Engineer: The target is a PTS EIIB type-3 domain-containing protein from Lactobacillales: MKKALIICAGGMSSSVIAKKTTEYLQGKGQEIELDATSASQGATTIAKDEYDLYLVSPQTKMYFANLEKAANKTNKPIVNIPPQAYVPIPMGIEKMGKLVEENI

The starting design is an antibody Fv: VH: EVQLVQSGAEVKKPGASVKVSCKASGYTFTNYFIHWVRQAPGQGLEWIGYILPGEGFTTYRRKFQGRVTMTADTSTSTVYMELSSLRSEDTAVYYCARSDAGYSDMPMDYWGQGTLVTVSS VL: DVQVTQSPSSLSASVGDRVTITCRSSQSLLFYKGKNSLSWYLHKPGKAPQLLIYEATKRRSGVPDRFSGSGSGTDFTLTISSLQPEDFATYYCQQSYSLPLTFGQGTKVEIK

A model of the two together, with the target as the first chain:
């Protein structure tokens, strides 16, 4: 089971998107699970090295450079989520799923 | 029970702005998207955009981008939609409607009563 | 944008009639696990729209059994098995597969 982490502002939207994207990817037969955490816990969570991919929400884009330093220490990829992928309907979930598949 | 109660009718001149409120009650305000949908005279329903209260996460239909702003006040469980640079074609009944953030198809299960906005010189 | 087109635009019917309204999408609304992102609404003048059907086939709680939704992919149908006086209204389908969310042009069901 590969794991990806959404780093977000800590609201409901990231939890919904993580859950829906997990269901979508597993429904396609991919062994991938998404979680979410707040930007304030982002670097600490990255340091635990429990994830295979980090995804930075549009609202927390300003933290990317600092989170990238932490991800690089463990040689794990980190990418920004484009706003079009951060919508909890099929269009957004498909874009999110493709982003995860291409980078995990 | 679940209610969305909108502010009253507005009459505006072209070029003005209007701000419509939608007060929610009977449910957990931050768990639901609030959409705005309008119906111009003799026309069908047109989606404007949505907000997820608490987070301020908004998405607007492209034709309204730059003219519409949606905000939420969680202390009063109220959403606001402000539409600026009004034109006569913005004359419509404006509805707020909620959808469960946990559903992928965003069914709009409860609607406000509607607010008539009339734009005339 | 995804367009949804209803047919007919209007119809006349009597109480007790079976009424069928179709909705065709410009692209498939079928998502994983057989879920179709299509909803049906009833709208009367001076009133708020009312959700009838979501996920193409699921009745909202409290909606009478005479309302049913069917179809998948691009072609969907709302059926009213025995029209009642309170069912004279305009009906809209709405897709939620992609943004912007879009509604059909409406089907006005009038008394004959």
């Amino acid at each position: 089971m590969k794991k990806a982490l959404i780093i977000c502002a800590g609201g409901m939207s990231s939890s919904v998107i993580a859950k829906k994207t997990t269901e979508y990817l597993q429904g396609k037969g991919q062994e991938i699970e998404l979680d979410a955490t707040s930007a304030s816990q982002g670097a600490t969570t990255i340091a635990k090295d429990e994830y295979d991919l980090y995804l930075v929400s549009p609202q927390t884009k300003m933290y990317f450079a600092n989170l990238e330093k932490a991800a690089n220490k463990t040689n794990k990829p980190i990418v920004n989520i484009p706003p079009q992928a951060y919508v909890p309907i099929p269009m957004g979930i498909e874009k999110m799923g493709k982003l995860v598949e291409e980078n995990i | 029970e679940v209610q969305l109660v909108q502010s009253g009718a507005e009459v505006k001149k072209p070029g003005a702005s209007v701000k419509v409120s939608c007060k929610a009650s009977g449910y957990t305000f931050t768990n639901y998207f609030i959409h705005w949908v309008r119906q111009a005279p003799g026309q069908g329903l047109e989606w404007i955009g949505y907000i997820l209260p608490g987070e301020g996460f908004t998405t607007y239909r492209r034709k309204f981008q730059g003219r519409v702003t949606m905000t939420a006040d969680t202390s009063t469980s109220t959403v606001y939609m402000e539409l600026s640079s009004l034109r006569s074609e913005d004359t419509a009944v404006y509805y707020c409607a909620r959808s469960d953030a946990g559903y992928s198809d965003m069914p709009m299960d409860y609607w406000g009563q509607g607010t008539l906005v009339t734009v005339s010189s | 944008d995804v367009q949804v087109t209803q047919s007919p635009s209007s119809l006349s019917a009597s109480v007790g009639d079976r009424v069928t309204i179709t909705c065709r999408s410009s692209q498939s609304l079928l998502f994983y696990k057989g879920k179709n992102s299509l909803s049906w609404y009833l709208h009367k003048p001076g009133k708020a729209p009312q959700l009838l059907i979501y996920e193409a086939t699921k009745r909202r709680s409290g909606v009478p059994d005479r309302f049913s939704g069917s179809g998948s992919g691009t072609d969907f149908t709302l059926t009213i098995s025995s029209l009642q006086p309170e069912d004279f209204a305009t009906y809209y389908c709405q897709q939620s597969y992609s943004l912007p969310l879009t509604f059909g042009q409406g089907t006005k069901v009038e008394i004959k």

How does it sit?

Analyst: All structures and effects here come from computation, not experiment. Numbering runs sequentially along each chain.

Heavy-chain Asn31, Leu52 and Glu55 meet the target's Gly11 to Ser13 stretch, where Glu55 hydrogen-bonds to the backbone. Heavy-chain Phe33, Phe57 and Met106 cover the target's Tyr86 to Ile89 loop. Light-chain Phe31 nestles against target Tyr24, Pro90, Ile93 and Glu94, while light-chain Tyr32 hydrogen-bonds to target Glu23. Light-chain Tyr97, Ser98 and Leu99 gather around target Met91.

Engineer: What happens with heavy-chain Asn31 to Ile and Tyr50 to Ala, plus light-chain Phe31 to Thr and Ser98 to Val?

Analyst: Predicted affinity decreases sharply, and no reliable pose emerges. Threonine probably cannot fill the space of the Phe31 ring in CDR-L1, though any of the four mutations could contribute.

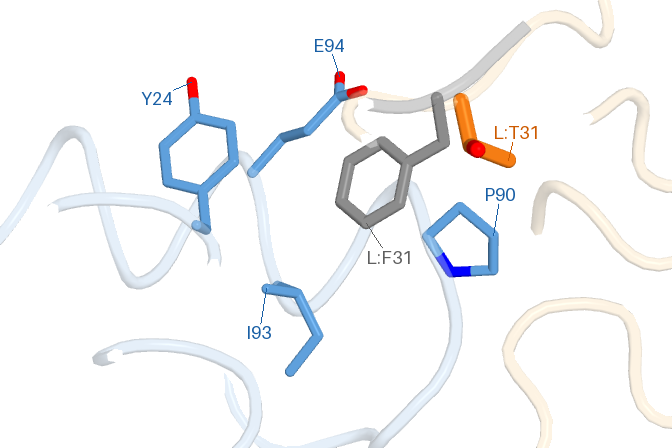
Light-chain Phe31 to Thr, old side chain gray and new orange, with target Tyr24, Pro90, Ile93 and Glu94 in blue. Only one of the repeated predictions is pictured each time, with dashes for its possible hydrogen bonds; the description keeps to bonds found in a majority of the models.

Engineer: And heavy-chain Leu52 to Tyr with light-chain Phe31 to Asp?

Analyst: That ranks worse. Tyr52 in CDR-H2 adds a hydrogen bond to the target's Ser13 backbone, but Asp31 keeps only target Pro90. A carboxylate likely suits this largely hydrophobic patch poorly, especially beside target Glu94.

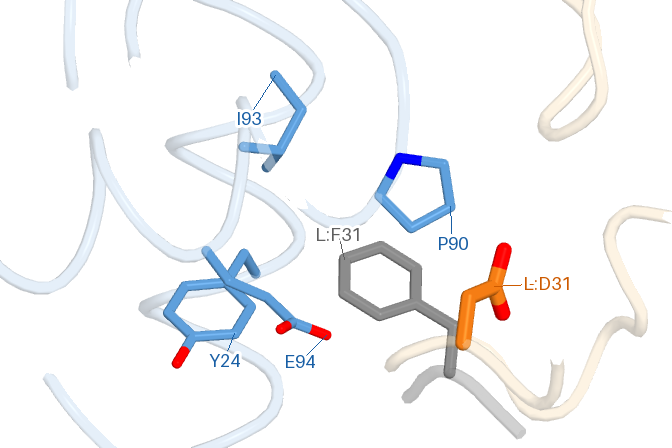
Light-chain Phe31 to Asp, with target Tyr24, Pro90, Ile93 and Glu94.

Engineer: Heavy-chain Glu55 to Lys and Ser104 to Gly, with light-chain Tyr97 to Trp and Leu99 to Pro?

Analyst: The variant is inferior by the score. Lys55 loses the hydrogen bonds to target Met12 and Ser13, and Trp97 loses the one to target Glu94. CDR-L3 packing survives, so lost polar contacts are a plausible cause.

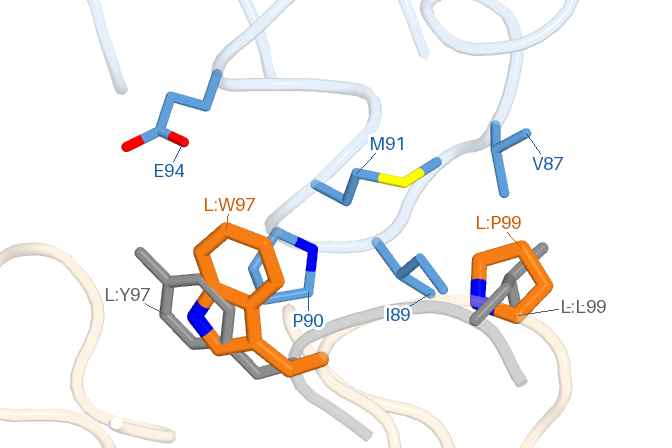
Light-chain Tyr97 to Trp and Leu99 to Pro, with target Val87, Met91 and Glu94.

Engineer: What about heavy-chain Ser104 to Asp and light-chain Tyr32 to Asn?

Analyst: The pair is expected to reduce affinity. Position 104 in CDR-H3 still only grazes the target. The shorter Asn32 keeps target Tyr24 but no longer reaches Glu23, which may explain the decline.

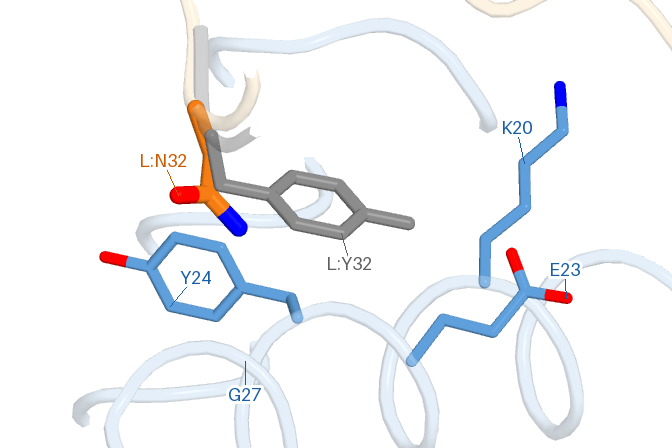
Light-chain Tyr32 to Asn, with target Glu23 and Tyr24.

Engineer: Heavy-chain Tyr50 to Leu and Glu55 to Ile, with light-chain Phe31 to Met and Leu99 to Tyr?

Analyst: This ranks far worse and cannot be placed with confidence. Isoleucine cannot reproduce Glu55's side-chain hydrogen bonds, and tyrosine may crowd Leu99's site against target Val87, Ile89 and Met91.

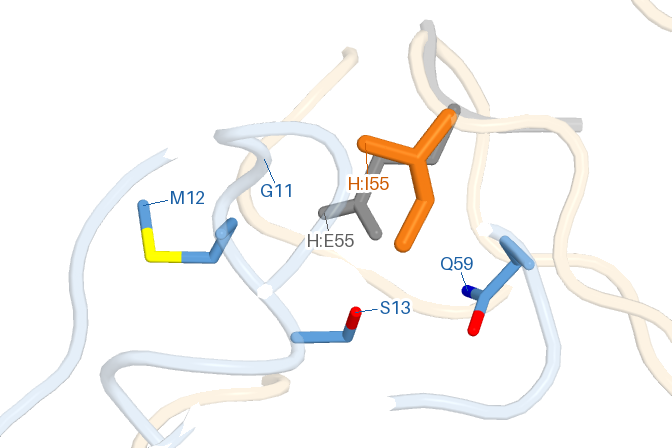
Heavy-chain Glu55 to Ile, overlaid on the parent pose, with target Gly11, Met12 and Ser13.

Engineer: Heavy-chain Gly102 to Arg, plus light-chain Phe31 to Val, Ser98 to Thr and Leu99 to Val?

Analyst: Predicted affinity decreases greatly, leaving the pose uncertain. Both valines shorten side chains that pack against the target, and Arg102 may bring a positive charge near target Lys20.

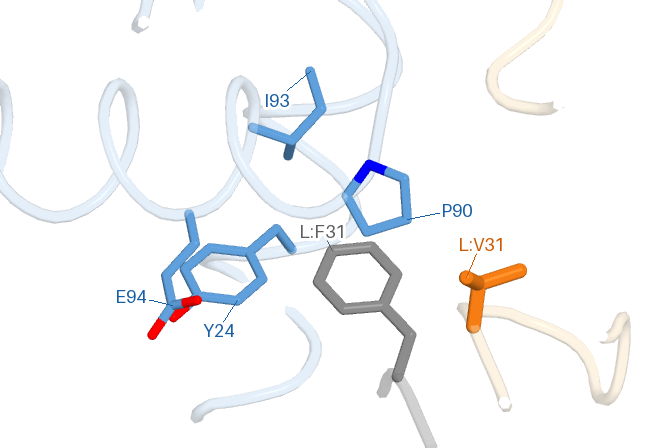
Light-chain Phe31 to Val, with target Tyr24, Pro90 and Ile93.

Engineer: Suppose light-chain Phe31 to Val comes with only heavy-chain Ser104 to Val?

Analyst: It is far inferior by the score, with no dependable pose. Ser104 makes only glancing contact in the parent sequence, so I suspect the missing ring, although Val104 could also disturb its loop.

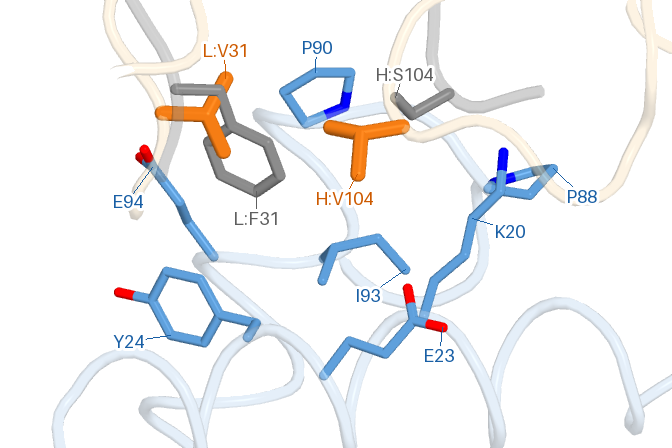
Light-chain Phe31 to Val and heavy-chain Ser104 to Val, with target Lys20, Tyr24 and Pro90.

Engineer: Heavy-chain Thr30 to Ile and light-chain Phe31 to Arg?

Analyst: These are expected to reduce affinity severely, and the new contacts are unresolved. Thr30 in CDR-H1 merely brushes target Met12, so a charge replacing Phe31's packing seems the likelier cause.

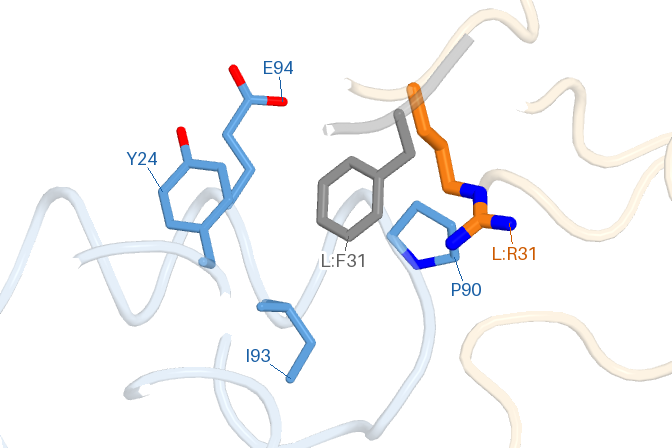
Light-chain Phe31 to Arg, with target Tyr24, Pro90, Ile93 and Glu94.

Engineer: Heavy-chain Tyr50 to His and Ser104 to Thr, with light-chain Tyr32 to His and Ser96 to Ile?

Analyst: That ranks much worse. Thr104 gains packing against target Ile89 and Pro90, but His32 loses target Glu23, while His50 and Ile96 shed faint contacts. These changes do not fully explain so large a drop.

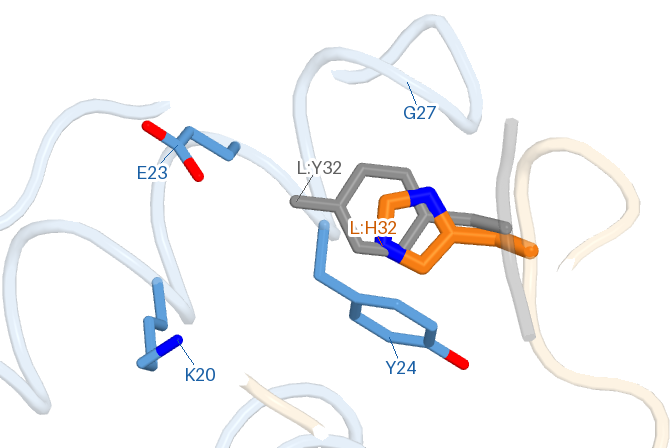
Light-chain Tyr32 to His, with target Glu23 and Tyr24.

Engineer: Heavy-chain Glu55 to Gln, with light-chain Phe31 to Leu, Tyr97 to Glu and Ser98 to Lys?

Analyst: Predicted affinity decreases steeply, and no clear pose remains. Two rings that lie against target Pro90 are gone, and Glu97 may repel target Glu94, the tyrosine's hydrogen-bond partner.

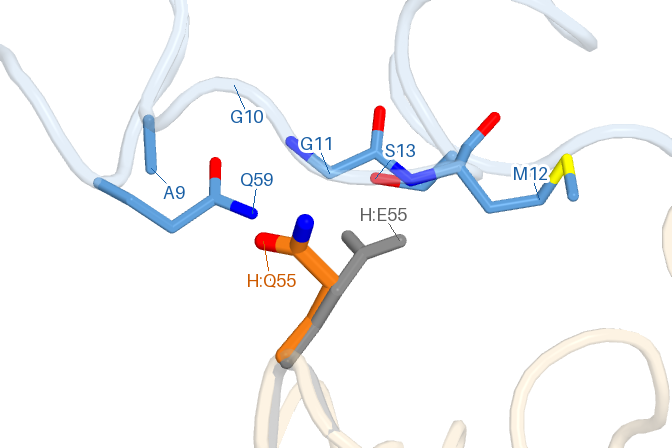
Heavy-chain Glu55 to Gln, overlaid on the parent pose, with target Gly11, Met12 and Ser13.

Engineer: Heavy-chain Glu55 to Trp and Met106 to Glu, plus light-chain Tyr32 to Lys and Tyr97 to Leu?

Analyst: By the score it is greatly inferior, and its placement is unreliable. Three hydrogen-bonding side chains change at once, and Glu106 would put a charge against the target's nonpolar Pro88 and Ile89.

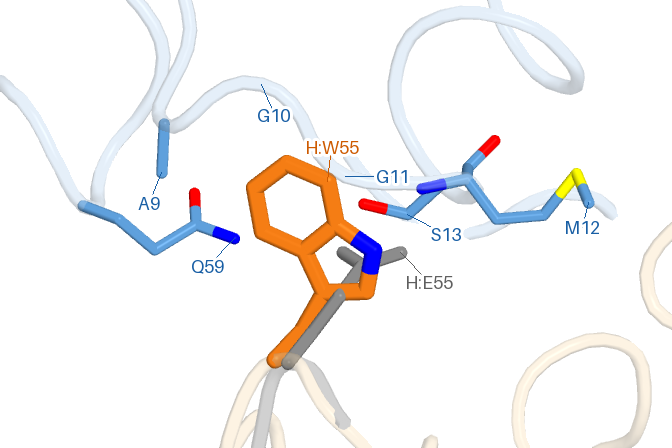
Heavy-chain Glu55 to Trp, overlaid on the parent pose, with target Gly11, Ser13 and Gln59.

Engineer: How about light-chain Tyr32 to Val and Tyr97 to Met?

Analyst: The pair ranks far worse, without a trustworthy pose. At least one tyrosine evidently matters, probably by combining ring packing with a hydrogen bond to a target glutamate.

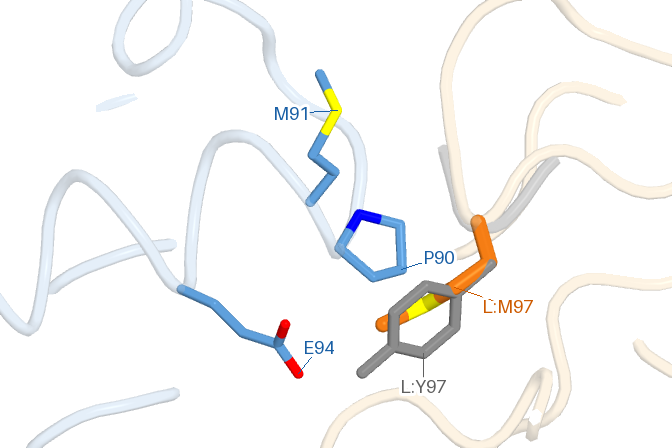
Light-chain Tyr97 to Met, overlaid on the parent pose, with target Pro90, Met91 and Glu94.

Engineer: Heavy-chain Glu55 to Ser and Met106 to Gln, with light-chain Phe31 to Lys and Tyr32 to Gln?

Analyst: This is expected to reduce affinity strongly. The pose is undetermined, but flexible polar side chains probably substitute poorly for the two CDR-L1 rings against target Tyr24.

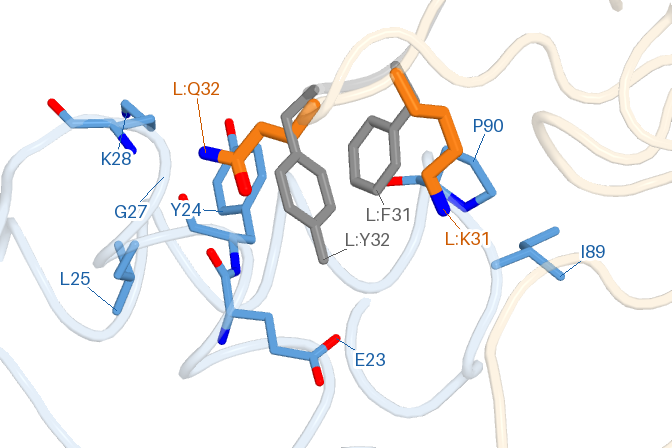
Light-chain Tyr32 to Gln and Phe31 to Lys, overlaid on the parent pose, with target Glu23, Tyr24 and Pro90.

Engineer: Heavy-chain Phe57 to Leu and light-chain Ser96 to Gly?

Analyst: Predicted affinity increases, and both mutations enter the parent sequence, until now the starting design. Leu57 in CDR-H2 rests on target Tyr86 as phenylalanine does, and position 96 in CDR-L3 still skims target Ile89 and Pro90. The contacts do not explain the gain.

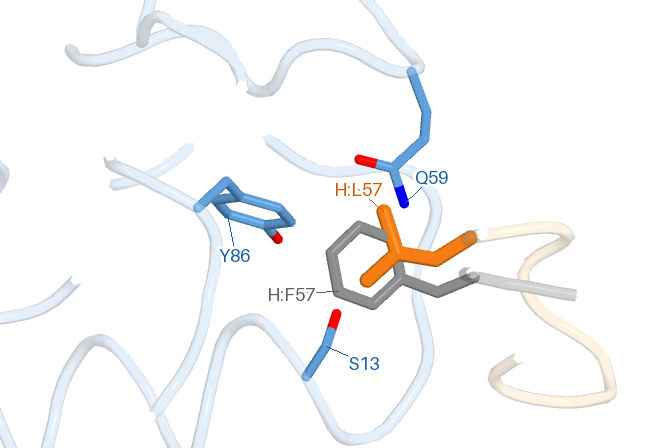
Heavy-chain Phe57 to Leu, with target Ser13, Gln59 and Tyr86.

Engineer: From that parent sequence, heavy-chain Leu52 to Tyr and Ala101 to Val, with light-chain Phe31 to Arg and Ser37 to Val?

Analyst: It ranks far worse, with no convincing pose. Besides the lost Phe31 ring, the valines may crowd Ala101's site by target Val16 and Lys20, or Ser37's by target Pro90.

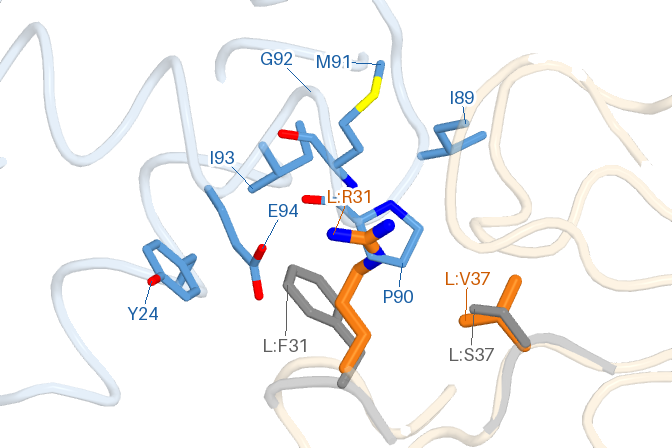
Light-chain Phe31 to Arg and Ser37 to Val, overlaid on the parent pose, with target Tyr24 and Pro90.

Engineer: Heavy-chain Glu55 to Leu, with light-chain Tyr32 to Asp, Ser37 to Ala and Tyr97 to Phe?

Analyst: Predicted affinity decreases markedly, and the geometry is uncertain. Leu55 and Phe97 lack side-chain hydrogen-bonding groups, and aspartate probably cannot replace Tyr32, which in this parent sequence meets target Tyr24 and Gly27.

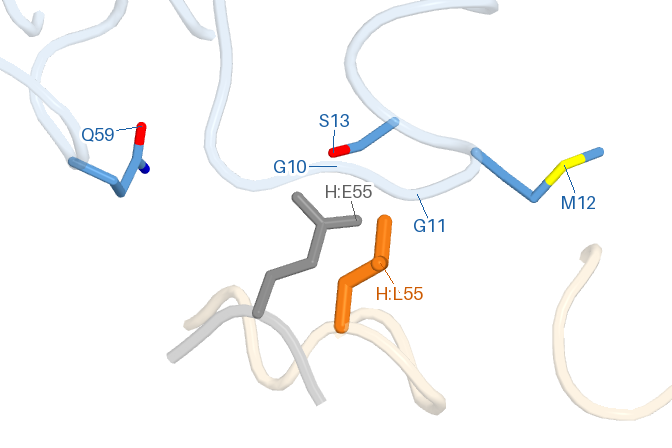
Heavy-chain Glu55 to Leu, with target Gly11, Met12 and Ser13.

Engineer: Heavy-chain Met106 to Phe and light-chain Ser37 to Leu?

Analyst: The variant is far inferior by the score and has no settled pose. Both mutations add bulk near target Pro88 to Pro90, so crowding is plausible, from either or both.

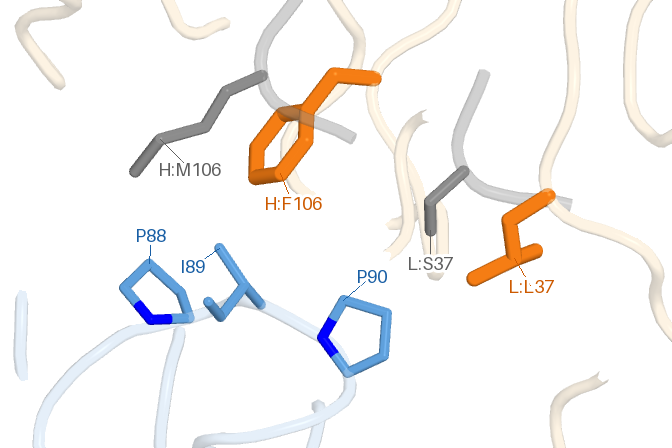
Heavy-chain Met106 to Phe and light-chain Ser37 to Leu, with target Pro88, Ile89 and Pro90.

Engineer: And heavy-chain Leu52 to Glu, Ser99 to Ala, Ser104 to Thr and Met106 to Phe?

Analyst: Together they are expected to enhance affinity, and all join the parent sequence. Glu52 trades packing on target Ser13 for packing on Met12 and a hydrogen bond to its backbone, while heavy-chain Glu55 gives up its bonds to the backbone there. Phe106 keeps target Pro88 and Ile89, Thr104 stays peripheral, and Ala99 makes no stable contact. Heavy-chain Phe33 and Tyr50 gain packing on target Met12 and Val87, respectively.

No single mutation can be credited. Since Phe106 is tolerated here, the previous variant's loss may stem from light-chain Leu37 or from that pairing.

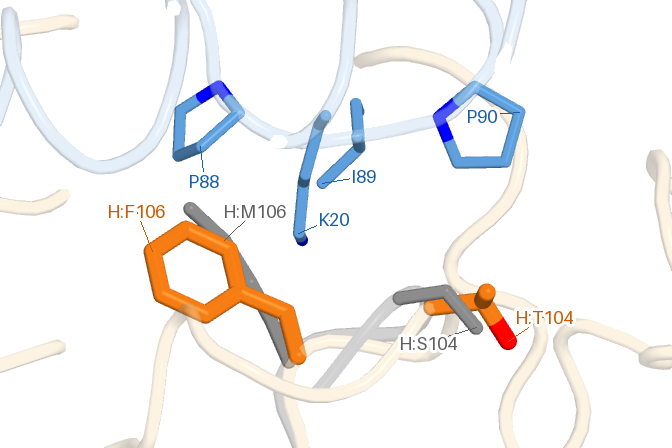
Heavy-chain Met106 to Phe and Ser104 to Thr, with target Lys20, Pro88, Ile89 and Pro90.

Engineer: Which design ranks best overall?

Analyst: That one, with heavy-chain Glu52, Leu57, Ala99, Thr104 and Phe106 and light-chain Gly96. It ranks better than the start, and its interface is confidently predicted: VH: EVQLVQSGAEVKKPGASVKVSCKASGYTFTNYFIHWVRQAPGQGLEWIGYIEPGEGLTTYRRKFQGRVTMTADTSTSTVYMELSSLRSEDTAVYYCARADAGYTDFPMDYWGQGTLVTVSS VL: DVQVTQSPSSLSASVGDRVTITCRSSQSLLFYKGKNSLSWYLHKPGKAPQLLIYEATKRRSGVPDRFSGSGSGTDFTLTISSLQPEDFATYYCQQGYSLPLTFGQGTKVEIK

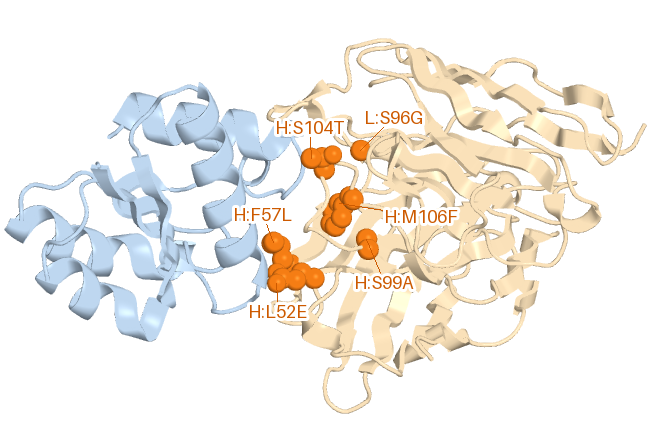
The final complex, target pale blue and binder pale orange, with side chains that differ from the start as orange spheres.

Engineer: What does this target want from a binder?

Analyst: The predictions favor light-chain aromatics against its helices: Phe31 on target Tyr24, Pro90 and Ile93, with Tyr32 and Tyr97 hydrogen-bonding to target Glu23 and Glu94. Along the target's Tyr86 to Ile89 loop, they favor hydrophobic side chains at heavy-chain 33, 57 and 106 and light-chain 99. Glutamates at heavy-chain 52 and 55 suit the target backbone from Ala9 to Met12.

They argue against replacing those three light-chain aromatics or heavy-chain Glu55, and against enlarging light-chain 37 or 96. Every variant doing so ranks worse, though each carries other mutations too, so the individual costs remain inferences.